The starting design was a nanobody modelled against a DUF2493 domain-containing protein from Hyphomicrobiales, lying across a patch of helix, strand and loop.

Target sequence: MTKALICGGRNVGRTDPRVAGSQAGLELRKASAERMFVSKKMDELHQAKNFTLIIAGNEGGAERLGAQWGAANKVVVQLFERKKSSRESVIQRNTRMLDEAAPELVIAFGGGESTQALLVEANRRGVAVLEFALPKD

Starting nanobody: EVQLVESGGGLVQTGDSLRLSCAASGSISDLNSMAWFRQAPGKQRELVARVKSSGDIYYADFAKVRFTISRDTAKQTVYLQMSSLRPEDTAVYYCAVQIWIDMYWGQGTQVTVSS

Here is the predicted structure of the unmutated complex.
């Protein structure tokens, strides 16, 4: 029974509308492979840990896929959007997720500097962290 | 079912060195990382250093210069070499290991640094 925070790249599972022709087909297959990869890993981890809560931001990519997976699998989803009234940064929102939802596991799919900062902070708090590289081509 | 046994703590004077060790036993597959944390009286537990199975190492700022984490994979043991100890290093030091998606913790070893 595990509360899991999902994070990662904002472009995971998404296509670039500026890509055309034969490259558009490759872009669609890449995005589909990424979505399938995320779904497969979430399924495997759920079977192992029986998730009771999915915690995620709602800014797209991996965060949205995690939330969608939770809804599709009837796991409670707690979303943490950045607070506009306080001009909350991504880093501040991520800290708030760790503080308020108290995840037992953080799962990352790709991602950049803000994702790495979240993983470092989770590690600093002694929260288990899993990082998945996205599939290539 | 992983057991962690810390050793090497004790009472020392400012400027002394200590080497902590933590032996992991039991079923260990999919080792992710081994780490040292510490908790001083009245304070929150804080990361000292972590070594990933890849070999990558992270140190907290206070530990970067004076402490060295290492491990012996054959013995499944992680070490913390502490040098130039100061009274503010006084704490219970905990071994922590992540195996796949689970965290395991030792019972802790006391380090006390007198002035």
């Amino acid at each position: 029974m595990t509360k899991a925070l999902i994070c990662g790249g904002r472009n995971v599972g998404r296509t670039d509308p500026r890509v055309a022709g034969s490259q558009a087909g490759l872009e669609l297959r890449k995005a589909s492979a990424e979505r399938m990869f995320v779904s497969k890993k979430m399924d495997e981890l759920h079977q192992a840990k029986n998730f009771t809560l999915i915690i995620a931001g709602n800014e797209g990519g991996a965060e949205r896929l995690g939330a969608q997976w939770g809804a599709a699998n009837k796991v409670v989803v707690q979303l943490f959007e950045r607070k506009k009234s306080s001009r909350e940064s991504v880093i501040q929102r991520n800290t708030r997720m760790l503080d308020e939802a108290a995840p037992e596991l953080v799962i990352a799919f790709g991602g950049g500097e803000s994702t790495q900062a979240l993983l470092v902070e989770a590690n600093r708090r002694g929260v288990a962290v899993l990082e998945f590289a996205l599939p290539k081509d | 079912e992983v057991q962690l046994v810390e050793s090497g703590g004790g009472l020392v004077q400012t400027g002394d060195s200590l080497r902590l060790s933590c032996a992991a036993s039991g079923s260990i597959s999919d080792l992710n990382s081994m780490a040292w944390f510490r908790q001083a009286p009245g304070k929150q537990r804080e990361l000292v250093a972590r070594v990933k199975s890849s070999g990558d190492i992270y140190y907290a700022d206070f530990a970067k210069v004076r402490f060295t984490i290492s491990r012996d994979t054959a013995k499944q043991t992680v070490y913390l070499q502490m040098s130039s100890l100061r009274p503010e290093d006084t704490a219970v030091y905990y071994c922590a290991v992540q195996i796949w998606i689970d965290m395991y913790w030792g019972q802790g070893t006391q380090v006390t640094v007198s002035s």

Residues are numbered sequentially along each chain, not by an antibody scheme. In the nanobody's CDR3, Trp100 rested on the target's helical Leu45 and Ala48, Ile101 met target Leu45, Lys49, Leu105 and Leu130, and Asp102 formed a salt bridge with that lysine. Binder Gln98 and Met103 lay against Ala128 in a target strand, with Gln98 also hydrogen bonding to the backbone of target Val129.

From CDR2, Arg50 hydrogen bonded to the backbone of target Asn123, Lys52 paired with target Glu131, and Tyr58 touched target Val120. The framework also took part, with Phe37 and Trp105 against target Gly126 and Leu47 against target Arg124.

Each variant was built on the best design so far, called the template. All structures and changes in binding described here were computed, not measured.

## Variant 1: positions 58 and 100

Y58M+W100E scored below the template. The variant could not be placed reliably on the target, so only the old contacts offered clues. Glutamate put a charge where Trp100 had covered the nonpolar target residues Leu45 and Ala48, a plausible cost, although Tyr58 was taken from target Val120 in the same step.

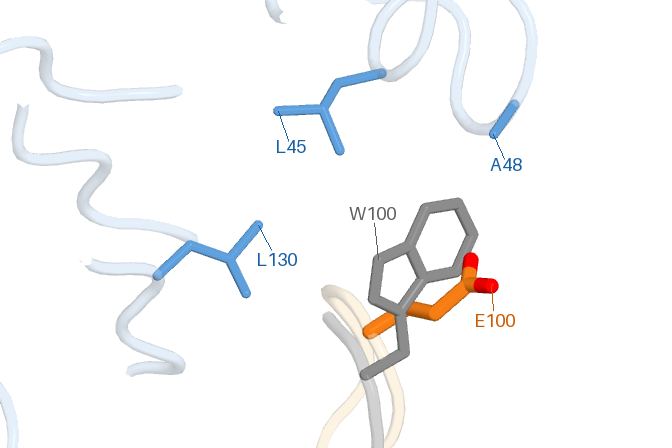
W100E is shown near target Leu45, Ala48 and Leu130, with the old side chain gray, the new one orange and target residues blue. In every panel, a dashed line is a polar contact in that particular model; the description keeps to bonds found in a majority of the models.

## Variant 2: positions 98 and 101

Q98T+I101L was far inferior by the score, and its binding geometry was uncertain. Threonine may have been too short to reach the backbone of target Val129 as Gln98 had. Leucine stayed hydrophobic but branched differently from Ile101 beside the target's leucines, so either replacement could have been responsible.

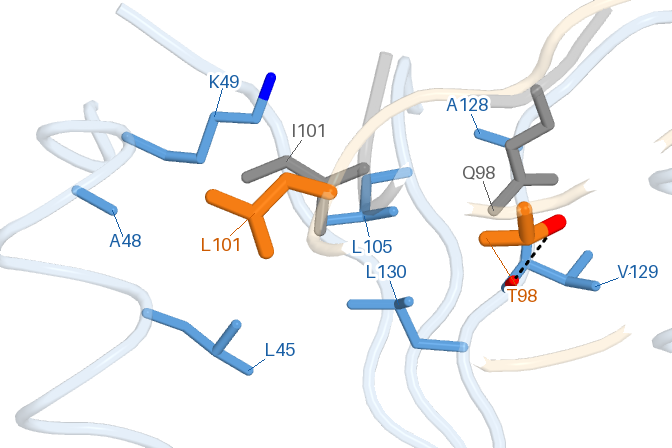
Q98T and I101L are shown with target Leu45, Lys49, Leu105, Ala128, Val129 and Leu130.

## Variant 3: position 52

K52R was expected to reduce affinity greatly. Lys52 had formed a salt bridge with target Glu131, and arginine kept the charge, yet no dependable complex emerged. Positive charge alone was apparently insufficient, perhaps because the broader guanidinium group fitted poorly.

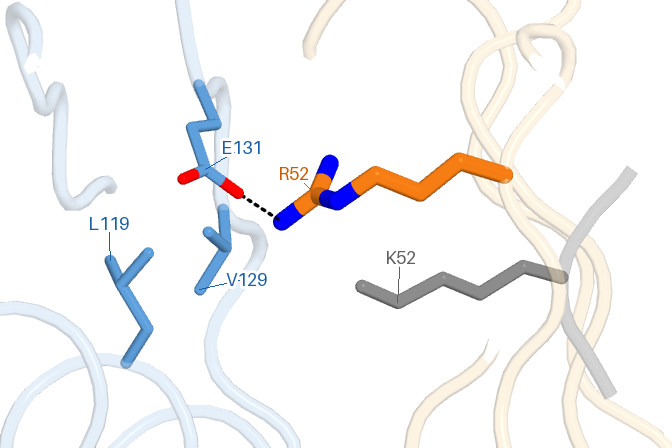
K52R is shown with target Leu119, Val129 and Glu131.

## Variant 4: position 52

K52Y scored far below the template. Tyrosine could not form the salt bridge to target Glu131, and the nanobody's placement was unresolved. Together with the arginine result, this suggested that the position favored lysine's slim shape over bulkier groups.

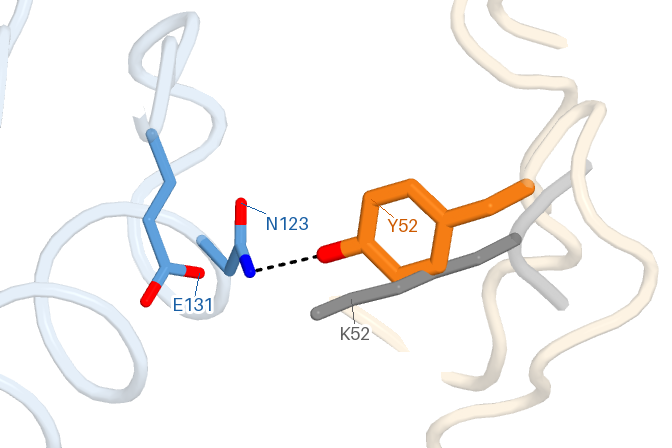
K52Y is shown with target Asn123 and Glu131.

## Variant 5: positions 58 and 100

With Y58F+W100R, a large loss of affinity was predicted, and the new contacts could not be assigned. Phenylalanine removed only a hydroxyl from the ring that had met target Val120, whereas arginine brought charge toward target Leu45 and Ala48. Charges of both signs at binder position 100 had now accompanied losses, though neither was tested alone.

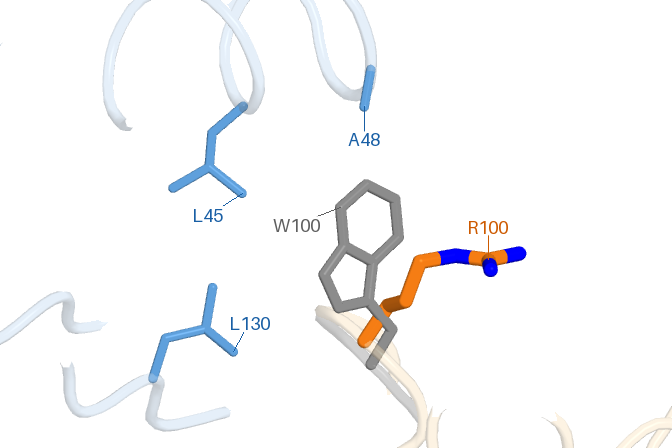
W100R is shown with target Leu45, Ala48 and Leu130.

## Variant 6: position 103

M103F was inferior by the score. Met103 had lain against target Ala128, where a flexible chain may adapt to the strand's surface more easily than a rigid ring. No trustworthy model of the variant was available to confirm this.

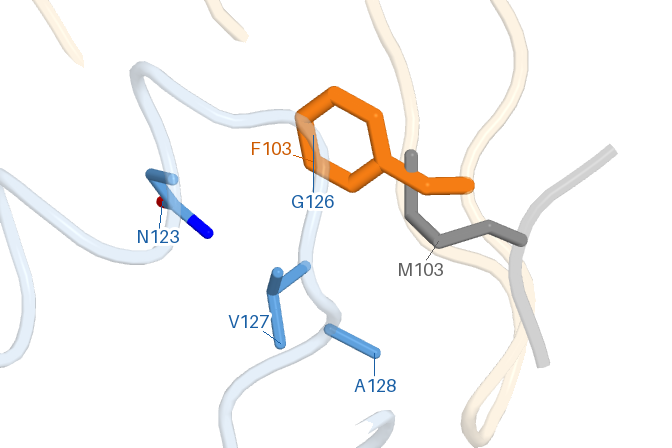
M103F is shown with target Asn123, Gly126, Val127 and Ala128.

## Variant 7: positions 101 and 102

I101E+D102E scored far below the template and gave no well-defined binding mode. Glutamate in place of Ile101 would have had to shed water among target Leu45, Leu105 and Leu130, which is costly for a carboxylate. Lengthening Asp102 preserved its charge but may also have disturbed the salt bridge to target Lys49.

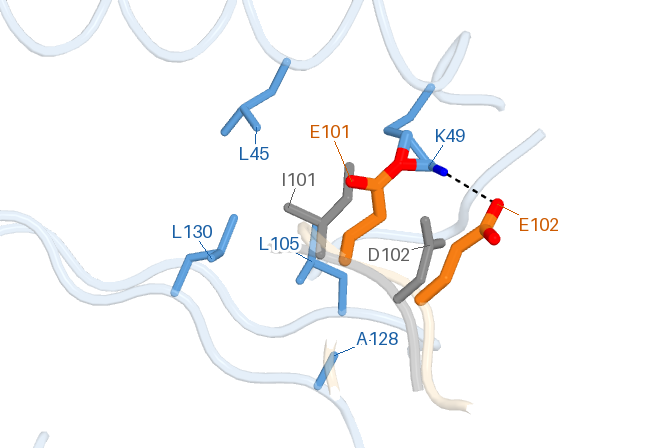
I101E and D102E are shown with target Leu45, Lys49, Leu105, Ala128 and Leu130.

## Variant 8: positions 57 and 58

I57L+Y58M was expected to enhance affinity and became the template. Binder position 57 made no lasting target contact before or after. Where Tyr58 had touched target Val120, Met58 settled against Asn123 in a target helix. That shift made the flexible methionine the likelier contributor, although an indirect effect of Leu57 remained possible.

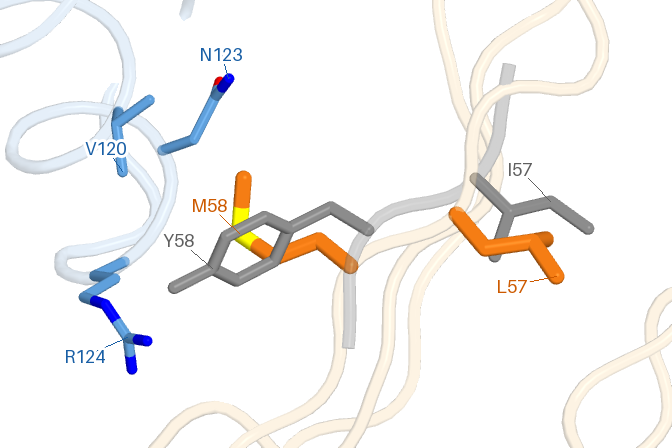
I57L and Y58M are shown with target Val120, Asn123 and Arg124.

## Variant 9: positions 59 and 103

By the score, Y59T+M103E was far inferior to the new template, and its orientation on the target was unclear. Tyr59 had only grazed target Arg124, while Met103 had covered target Gly126 and Ala128. Those small residues offered no counter-charge for glutamate, though losing the tyrosine may also have unsettled the nanobody itself.

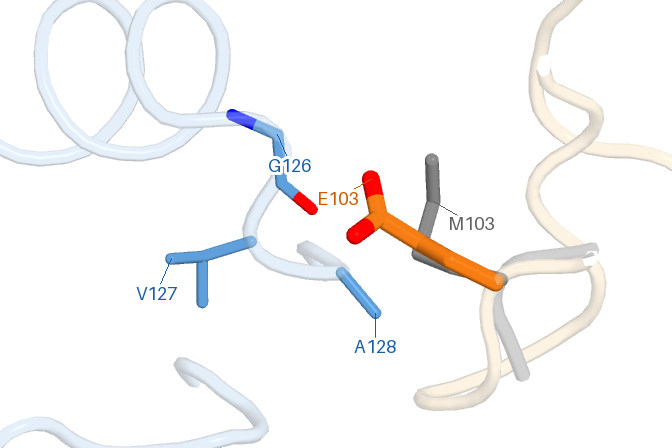
M103E, overlaid on the template's pose, is shown with target Gly126, Val127 and Ala128.

## Variant 10: positions 58 and 99

M58Y+I99L was expected to reduce affinity sharply. The return to tyrosine removed the methionine that had met target Asn123, whereas Ile99 had had no regular partner on the target. Position 58 was therefore the stronger suspect, but the modelled complex was too uncertain to show a cause.

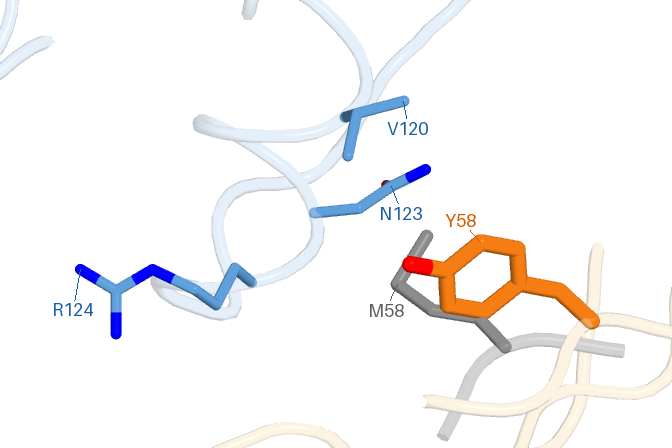
M58Y is shown with target Val120, Asn123 and Arg124.

## Variant 11: positions 50 and 100

R50K+W100F scored above the template, and both replacements were carried forward. Lys50 hydrogen bonded to target Asn123, replacing arginine's packing and backbone bond there, while Phe100 kept tryptophan's contacts with target Leu45 and Ala48.

Elsewhere, binder Leu47 gained contact with target Asn123 and a backbone-to-backbone hydrogen bond with target Arg124, and binder Ile101 lost touch with target Leu45. The smaller side chains may have let the framework sit closer, but their contributions could not be separated.

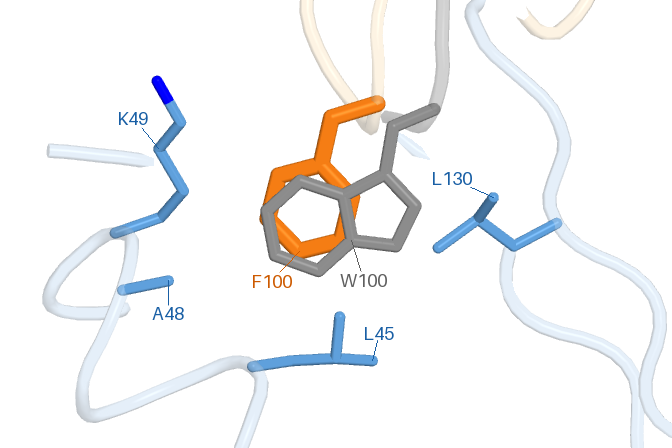
W100F is shown with target Leu45, Ala48, Lys49 and Leu130.

## Variant 12: positions 58 and 102

M58F+D102E scored far below the template and could not be positioned with any certainty. A stiff ring may have fitted target Asn123 less well than Met58, and a longer acid may have misaligned the salt bridge to target Lys49. Both ideas agreed with earlier losses, but neither replacement was isolated.

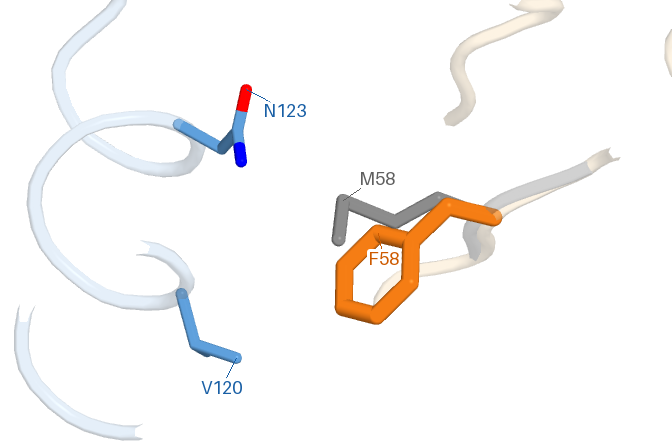
M58F, overlaid on the template's pose, is shown with target Val120 and Asn123.

## Variant 13: positions 50 and 100

For K50R+F100L, predicted affinity fell steeply. Arg50 touched target Asn123 without lysine's hydrogen bond, and binder Leu47 lost its contact with that asparagine. Leu100 gave up target Leu45 and Ala48 and merely brushed target Leu130, suggesting that this helix needed an aromatic face as well as hydrophobicity. Either region could have driven the loss.

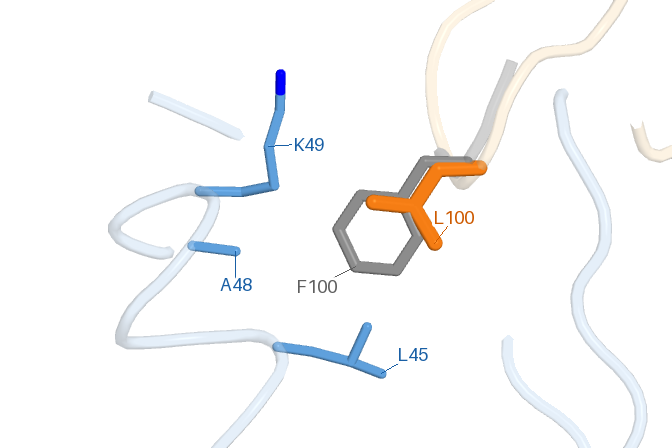
F100L is shown with target Leu45, Ala48 and Lys49.

## Variant 14: position 101

I101A was superior by the score and became the template. Alanine retained isoleucine's contacts with target Lys49 and Leu105 but no longer reached target Leu130. The contacts alone did not explain the gain. One possibility was that a methyl group sat more easily in a tight space than a branched chain.

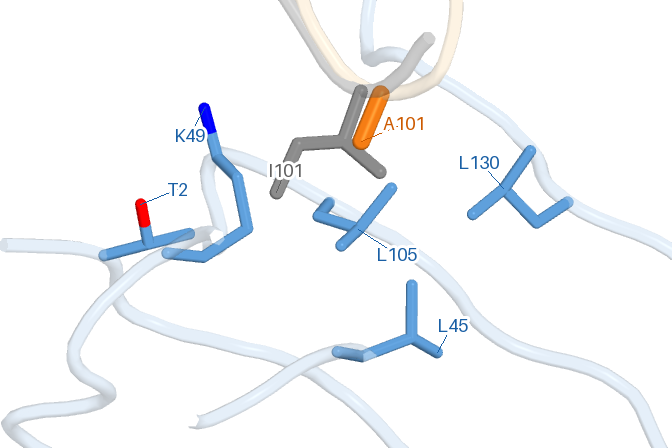
I101A is shown with target Thr2, Leu45, Lys49, Leu105 and Leu130.

## Variant 15: position 99

I99L scored about level with the template and was not kept. Neither side chain engaged the target consistently. This tolerance, although seen on a later template, pointed further to M58Y as the cause of the loss in variant 10.

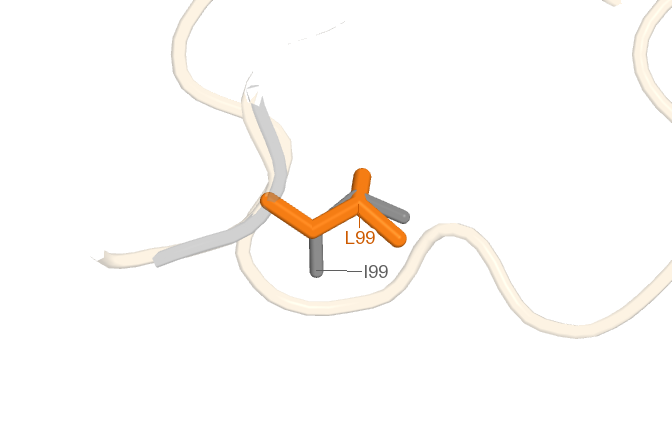
I99L is shown with no target residue close enough to draw.

## Variant 16: position 98

Q98F was far inferior by the score and left the binding arrangement in doubt. Gln98 had rested on target Ala128 and hydrogen bonded to the backbone of target Val129. Phenylalanine's side chain cannot make that bond, so this result, like the earlier one involving threonine, suggested a need for a polar group with sufficient reach.

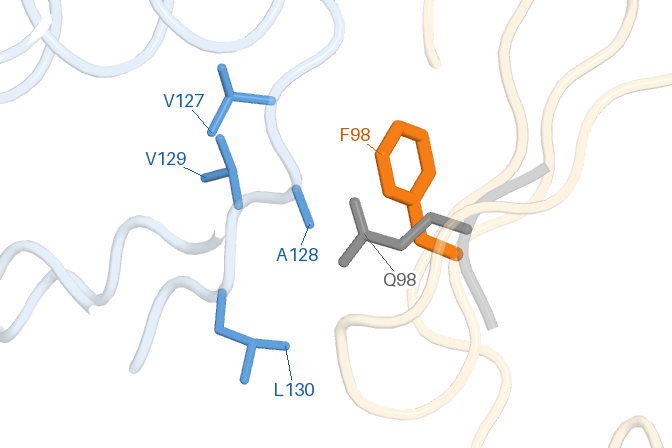
Q98F is shown with target Val127, Ala128, Val129 and Leu130.

## Variant 17: position 30

D30G left predicted affinity essentially unchanged, and the template retained Asp30. This CDR1 position had no persistent target contact with either residue, which probably explained why removing its charge mattered little.

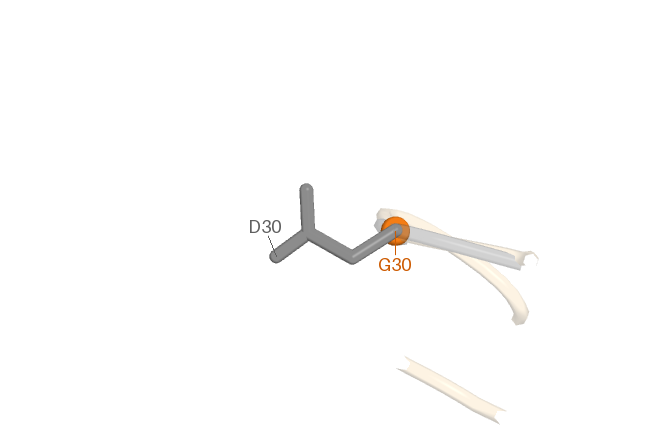
D30G is shown with no target residue within drawing distance.

## Variant 18: positions 28 and 100

I28L+F100W was comparable to the template by the score and was not adopted. Binder position 28 formed no stable contact either way, and tryptophan covered target Leu45 and Ala48 as phenylalanine had. Either ring thus seemed acceptable, hinting that the gain in variant 11 owed more to Lys50.

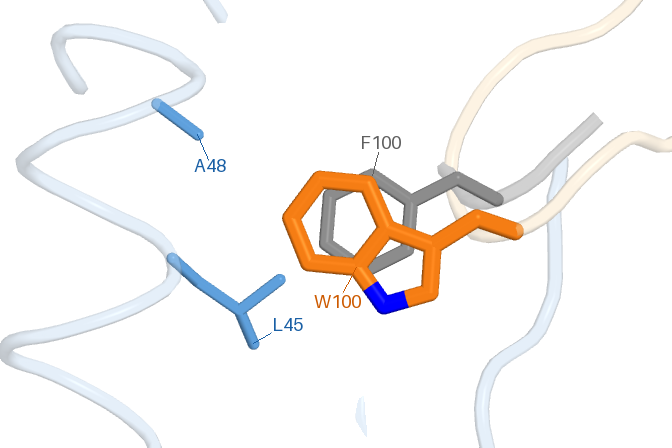
F100W is shown with target Leu45 and Ala48.

## The final design

The best design was variant 14, which carried R50K+I57L+Y58M+W100F+I101A. It scored far above the starting nanobody, and its interface was predicted with confidence.

Final nanobody: EVQLVESGGGLVQTGDSLRLSCAASGSISDLNSMAWFRQAPGKQRELVAKVKSSGDLMYADFAKVRFTISRDTAKQTVYLQMSSLRPEDTAVYYCAVQIFADMYWGQGTQVTVSS

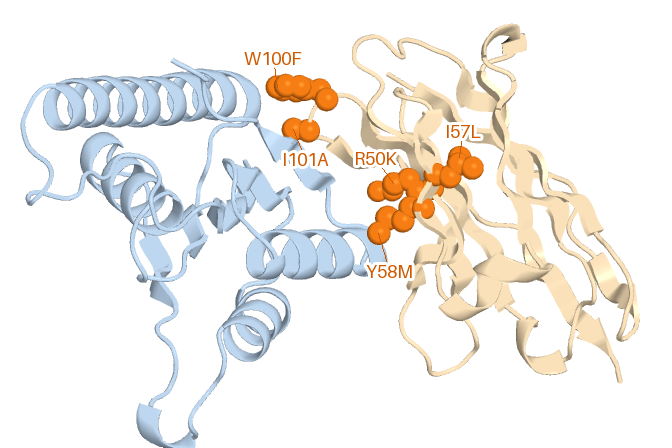
The whole final complex is shown with the target pale blue, the binder pale orange and side chains that differ from the start as orange spheres.

## What the target wanted

Around target Asn123 and Arg124, the predictions favored a hydrogen-bonding lysine at binder position 50 and a flexible methionine at 58, supported by framework Leu47. Framework Phe37 and Trp105 covered target Gly126, though none of these framework residues was varied.

In CDR3, they favored glutamine at 98 to reach the backbone of target Val129, an aromatic ring at 100 over target Leu45 and Ala48, and a small alanine at 101 against target Lys49 and Leu105. Aspartate at 102 supplied the salt bridge to target Lys49, and a pliable methionine at 103 suited target Ala128. Binder Lys52 also appeared worth keeping, although its initial salt bridge was not among the final contacts.

The predictions disfavored phenylalanine at binder positions 98 and 103 and bulkier residues at 52. With less certainty, because the replacements came in pairs, they also argued against charge at 100, 101 or 103, leucine at 100, aromatic rings at 58 and a longer acid at 102. Replacements at the noncontacting positions 28, 30 and 99 brought no evident benefit.